# Side-chain swaps in a minibinder against a bacterial HIT domain protein

The surface covered by the binder on this bacterial HIT domain-containing protein was a floor of β-strands, bordered by helices and by loops rich in tyrosine and glycine. Much of it was aromatic or aliphatic, with scattered positive charges. The binder was a helical miniprotein of 75 residues. None of these designs was made or tested, so all structures and effects on binding are predictions.

Target sequence: MANNLWAPWRMQFIEDTRGKEKEEGCVFCHLLQEPGNDRDKLILWRGQRTLVVMNKYPYTNGHLLVMPLRHVGELHLLTRDEQADMVHAMGEAIQILRETLKTEGINCGLNLGKPAGAGVLGHVHIHIVPRWVGDTNFLPIISDTRTLPEYLQTTYDRLVANFQKLTL

Starting binder: QSFAEKIFEFLFEKRRKYVEENYSDPADFMFDGKGNARFRKRMRKALRKFLKENGESDEEEIEEIVDDAEDEFLV

At the start, the binder's helix 1 lay against target Tyr57 and Tyr59, helix 2 reached the strands, and helix 3 touched target Gly117. Helix 4 ran past target Lys56 and led to a short tail beside target Phe28. Each variant was built from and compared with the reference, meaning the best design up to that point.

## Glu9Ala and Phe12Met

Together, Glu9Ala and Phe12Met were predicted to be beneficial. In helix 1, Glu9 had lacked a steady partner, whereas alanine grazed target Thr145. Met12 kept the phenylalanine's packing against target Tyr57 and Leu148 but gave up Leu139. The binder shifted, and its Glu72 gained a hydrogen bond to target Tyr57. Flexible methionine may have let the helix settle, though neither swap was tried alone. Both were carried forward.

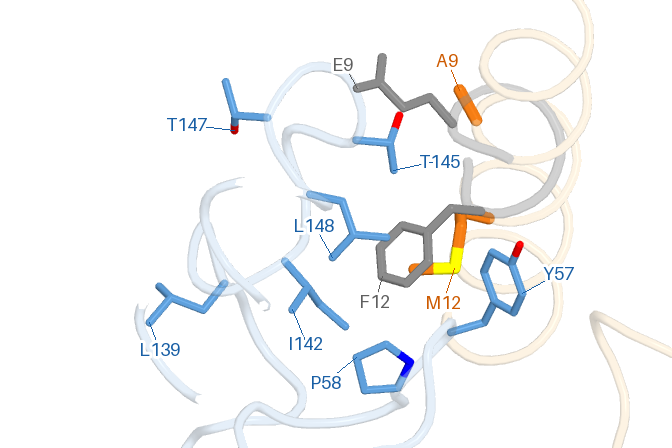
Phe12Met and Glu9Ala, with old side chains in gray, new ones in orange, and target residues including Tyr57, Thr145 and Leu148 in blue. Each close-up shows one of several predicted models, with close polar atoms joined by dashes; the text goes by what most predictions agree on, which may be fewer bonds.

## Pro26Asn and Phe31His

The variant with Pro26Asn and Phe31His was expected to be a far weaker binder. In helix 2, Pro26 had rested on target Tyr59, and Phe31 on target Gly109 and Asn111. Afterward the binder could not be placed reliably. Glycine leaves backbone exposed for a flat ring to cover, and polar replacements may have suited these sites poorly. The reference stood.

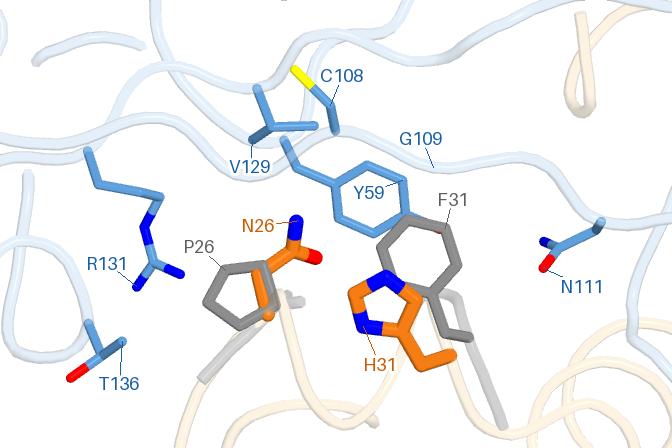
Pro26Asn and Phe31His, overlaid on the reference pose near target Tyr59, Gly109 and Asn111.

## Arg16Met, Met30Leu and Glu64Asp

Arg16Met, Met30Leu and Glu64Asp were jointly expected to help. Arg16 in helix 1 had made no lasting contact, but methionine reached target Leu139, Pro140 and Ser143, a largely nonpolar patch. Leu30 in helix 2 lost target His63 and Val129 while keeping Tyr59, His127 and a backbone hydrogen bond to Asn111. Asp64 in helix 4 gave up a faint touch on target Arg10. Burial of Met16 was a plausible but unproven cause, and all three swaps entered the reference.

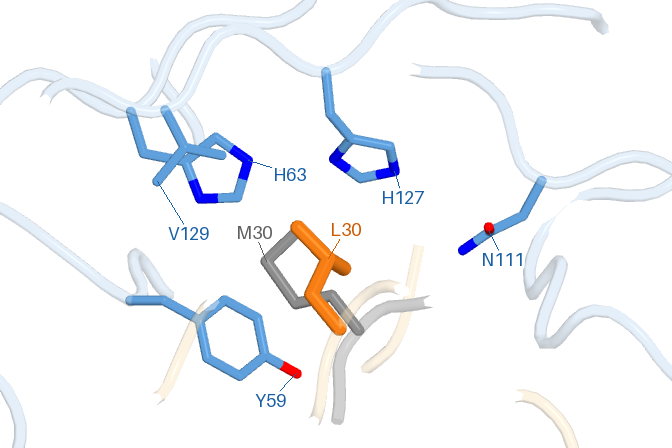
Met30Leu among target Tyr59, His63, Asn111, His127 and Val129.

## Glu72Ile and Phe73Tyr

In helix 4, Glu72Ile with Phe73Tyr was predicted to be highly deleterious. Glu72 had formed a salt bridge with target Lys56 and a hydrogen bond with Tyr57. Isoleucine could make neither, and only brushed target Val27. Tyr73 still leaned on target Tyr57, but the binder moved and its Val75 lost a backbone hydrogen bond to target Gly119. Removing the charge pair probably contributed. Neither swap was kept.

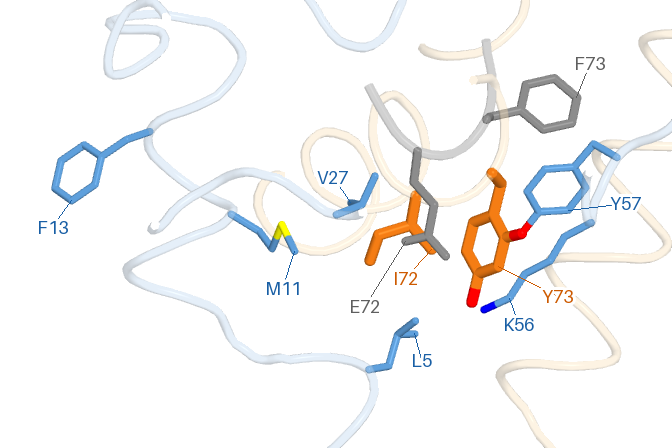
Glu72Ile and Phe73Tyr near target Val27, Lys56 and Tyr57.

## Phe3Leu and Phe73Trp

Phe3Leu and Phe73Trp were expected to hurt badly and were dropped. Leucine in helix 1 lost the ring's light contact with target Leu5 and Trp9. Trp73 stayed against target Tyr57, but the binder's neighboring Glu72 lost its hydrogen bond to that tyrosine. The larger indole may have crowded this corner.

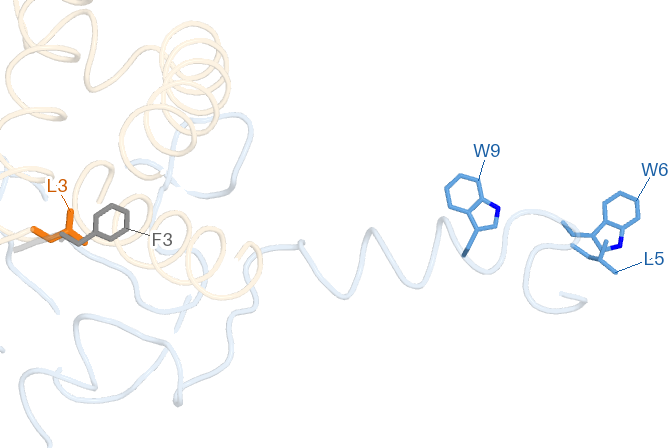
Phe3Leu beside target Leu5, Trp6 and Trp9.

## Leu30His and Glu61Arg

A much weaker binder was expected from Leu30His with Glu61Arg. Leu30 had packed against target Tyr59 and His127, while Glu61 in helix 4 had paired with target Arg10. No dependable pose emerged. Burying a polar ring and facing one arginine with another could each have been costly. Both swaps were discarded.

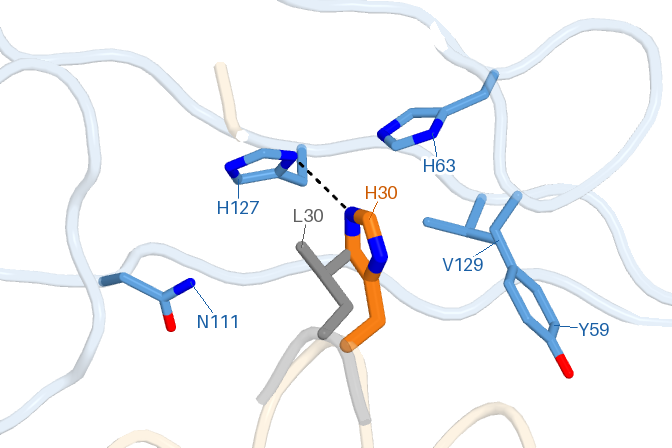
Leu30His with target Tyr59, His63, Asn111, His127 and Val129.

## Arg15Phe and Glu72Leu

The pair Arg15Phe and Glu72Leu was predicted to be very harmful. From helix 1, Arg15 had donated hydrogen bonds to the backbone of target Tyr57 and Pro58, and had also bonded to Tyr59. A phenyl ring offered no donors, and leucine could not replace Glu72's salt bridge to target Lys56. These losses may explain why the binder's placement became uncertain. The reference was unchanged.

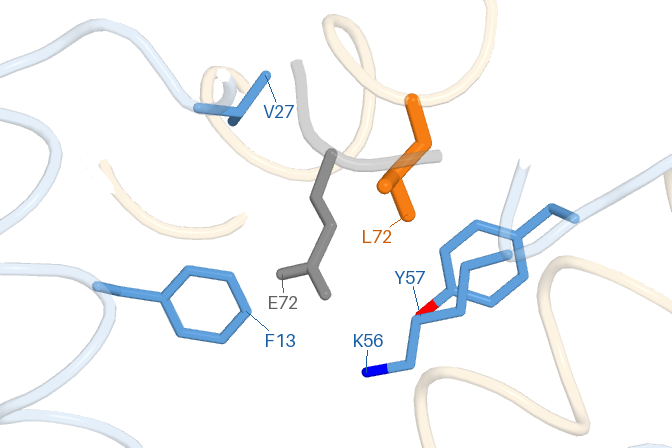
Glu72Leu, superimposed on the reference pose near target Lys56 and Tyr57.

## Phe8Met and Glu72Arg

With Phe8Met and Glu72Arg, the design was expected to be a weaker binder. Met8 in helix 1 preserved the packing on target Tyr57. Arg72 reached target Thr17 but placed a positive charge near Lys56, so an attraction presumably became a repulsion. The variant was set aside.

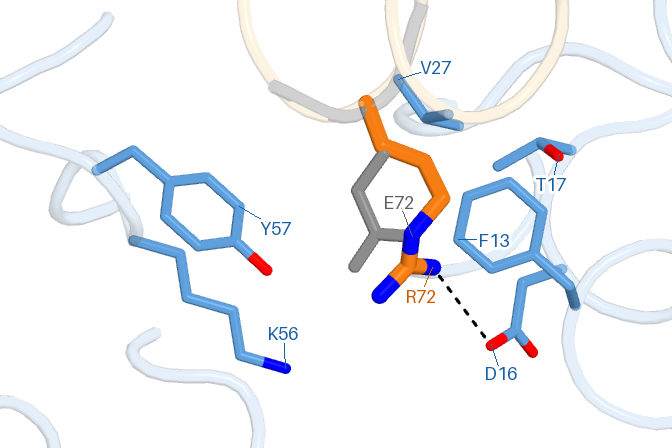
Glu72Arg near target Thr17, Lys56 and Tyr57.

## Phe8Lys and Phe31Ile

Combining Phe8Lys with Phe31Ile was predicted to be severely harmful. Phe8 had lain against target Tyr57, and Phe31 against target Gly109 and His127. Without them, no trustworthy pose was found. Lysine brought charge into a packed site, and branched isoleucine probably could not lie flat on the strand as the ring had. Neither swap was adopted.

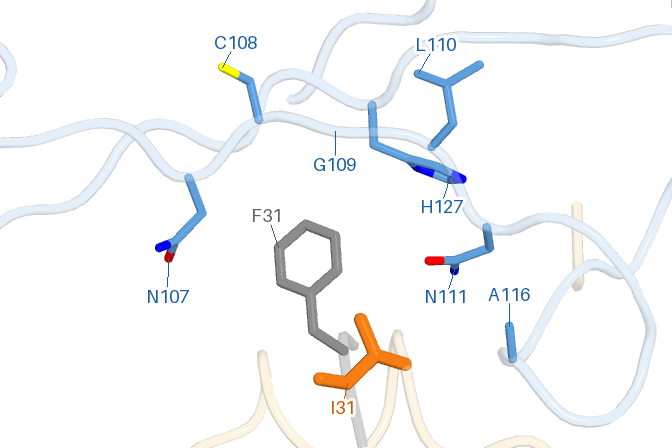
Phe31Ile beside target Gly109, Asn111 and His127.

## Glu56Ile and Val75Tyr

Glu56Ile plus Val75Tyr was predicted to be strongly deleterious and was not retained. The binder's loop residue 56 lost its contact with target Trp6. At the tail, tyrosine kept valine's packing on target Phe28, Leu65 and Val120 and added Val27 and Asn55. Hydrogen bonds to target Gly119 and His125 gave way to ones with Asn55 and His127. Wider contact did not improve the prediction, perhaps because the bulky ring displaced the terminal backbone.

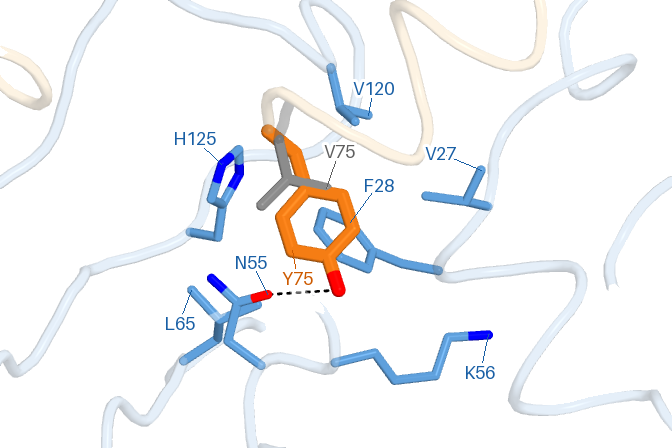
Val75Tyr among target Val27, Phe28, Asn55, Leu65, Val120 and His125.

## Phe73Ile and Val75Ile

Phe73Ile and Val75Ile were expected to hurt. Ile73 still met target Tyr57, while Ile75 kept target Phe28 and Leu65 but traded Val120 for Trp9. The binder shifted, and its Phe31 came away from target His127. Both positions stayed hydrophobic, suggesting that shape mattered too. Neither swap advanced.

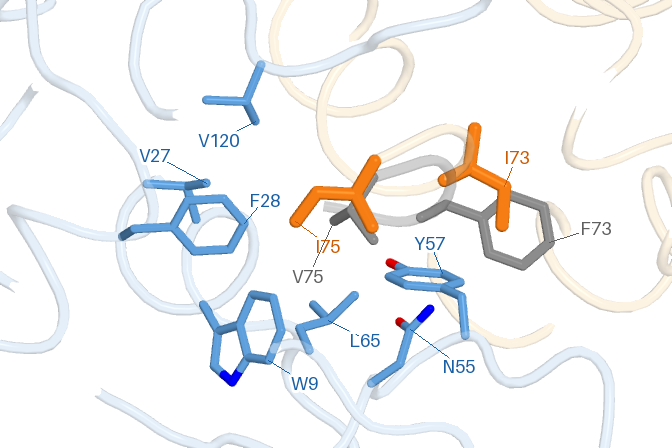
Val75Ile and Phe73Ile near target Trp9, Phe28, Tyr57, Leu65 and Val120.

## Ile7Thr and Leu74Ala

The design carrying Ile7Thr and Leu74Ala was expected to be a much weaker binder. Ile7 in helix 1 had rested on target Trp9, a contact that the smaller, polar threonine lost. In the tail, Leu74 had only skimmed target Tyr59 and Gly119, and Ala74 formed a backbone hydrogen bond with that glycine. The new bond apparently did not offset the lost nonpolar packing, and the reference stayed in place.

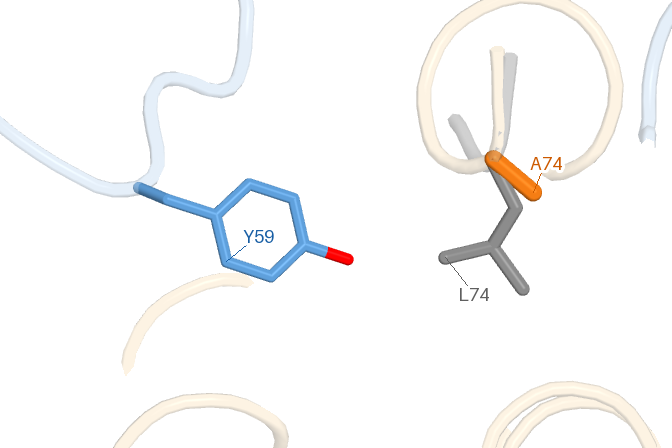
Leu74Ala next to target Tyr59.

## Gln1Leu and Phe31Gln

Gln1Leu and Phe31Gln were together predicted to be highly deleterious. At the binder's N-terminus, leucine found target Arg146 where glutamine had no regular partner. Gln31, however, left target Gly109 and His127 and made only glancing contact with Asn111, Pro115, Ala116 and Gly117. A flexible amide was probably a poor substitute for a flat, nonpolar ring. Both swaps were rejected.

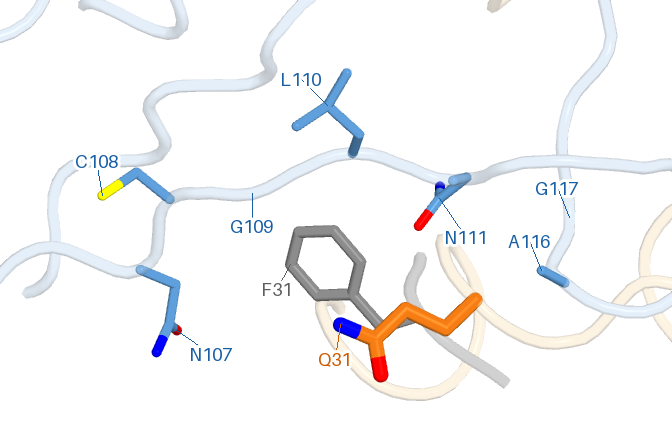
Phe31Gln near target Gly109, Asn111, Ala116 and Gly117.

## Val19Ile and Asp68Tyr

With Val19Ile and Asp68Tyr, the variant was expected to be a stronger binder. Ile19 in helix 1 kept valine's contact with target Leu139 and also reached Tyr59. In helix 4, Asp68 had met only target Phe13, whereas tyrosine spread across Phe13, Thr17 and Val27. The binder's Ser24 gained a backbone hydrogen bond to target Thr136, although its Glu72 parted from target Tyr57. Either larger side chain may have filled spare room on a mostly nonpolar surface. This variant became the reference.

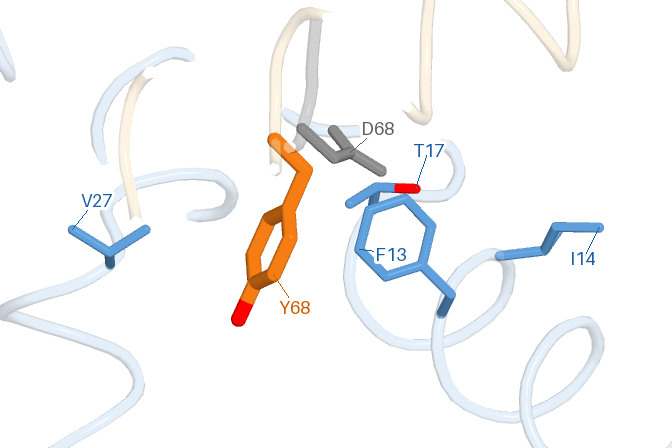
Asp68Tyr with target Phe13, Ile14, Thr17 and Val27.

## Ala4Glu, Leu47Gln and Leu74Met

Ala4Glu, Leu47Gln and Leu74Met were predicted to be harmful as a set. Ala4 in helix 1 had sat against target Trp9, and glutamate lost that contact, perhaps because its charge suited the indole poorly. Position 47 in helix 3 had no steady target partner before or after, and Met74 brushed target Tyr59 and Gly119 as leucine had. None was kept.

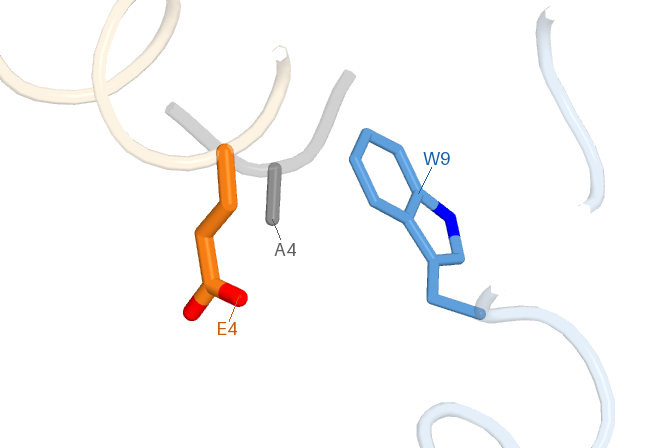
Ala4Glu beside target Trp9.

## Pro26Lys, Ala37Glu and Glu72Asp

The combination of Pro26Lys, Ala37Glu and Glu72Asp was expected to hurt greatly and was discarded. Lys26 retained target Tyr59, added Thr60 and bonded to the backbone of Asp135. Glu37 in helix 3 grazed target Lys114, as alanine had. Asp72 preserved the salt bridge to target Lys56 and regained Tyr57. These local contacts did not explain the outcome, though elsewhere helix 1 lost packing on target Trp9 and Thr145.

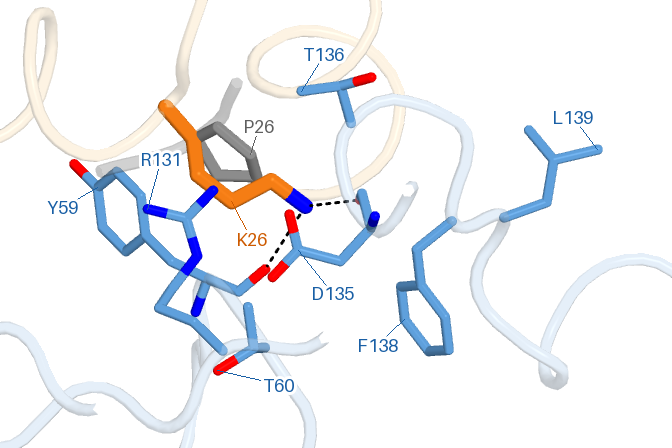
Pro26Lys near target Tyr59, Thr60 and Asp135.

## What this target wants from a binder

The best design combined Glu9Ala, Phe12Met, Arg16Met, Val19Ile, Met30Leu, Glu64Asp and Asp68Tyr. It was expected to be a far stronger binder than the start, and its interface was modelled with confidence.

Final binder: QSFAEKIFAFLMEKRMKYIEENYSDPADFLFDGKGNARFRKRMRKALRKFLKENGESDEEEIEDIVDYAEDEFLV

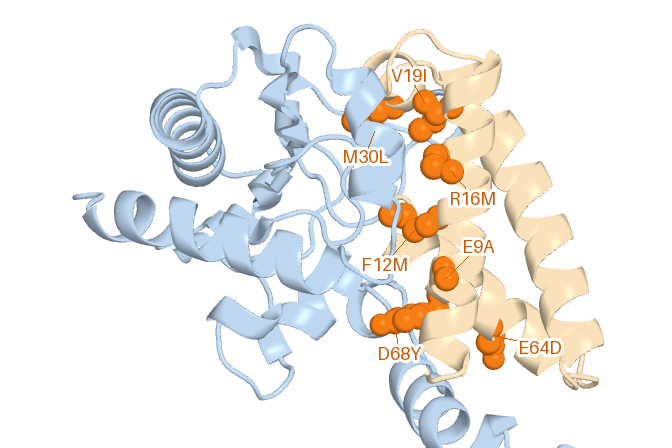
The final complex, with the target in pale blue, the binder in pale orange, and side chains that differ from the start as orange spheres.

The predictions favored nonpolar side chains along the binder's helix 1: Phe3, Ala4 and Ile7 against target Trp9, Phe8 and Met12 against target Tyr57, and Met16 and Ile19 against target Leu139. On the strands, they favored an aliphatic residue at binder position 30 and a flat phenylalanine at 31. Toward the C-terminus, the preferred pattern was Tyr68 over target Phe13, Phe73 on target Tyr57 and a compact Val75 beside target Phe28.

Polar anchors completed the modelled interface. The binder's Arg15 donated hydrogen bonds to the target backbone, while its acidic Asp25, Glu61 and Glu72 paired with target Arg131, Arg10 and Lys56, respectively.

The predictions disfavored polar or charged replacements at packed sites, positive charges facing target Arg10 or Lys56, and every replacement tried at binder positions 31, 72, 73 and 75, even conservative ones. Because swaps always came in groups, each single-position preference remains an inference.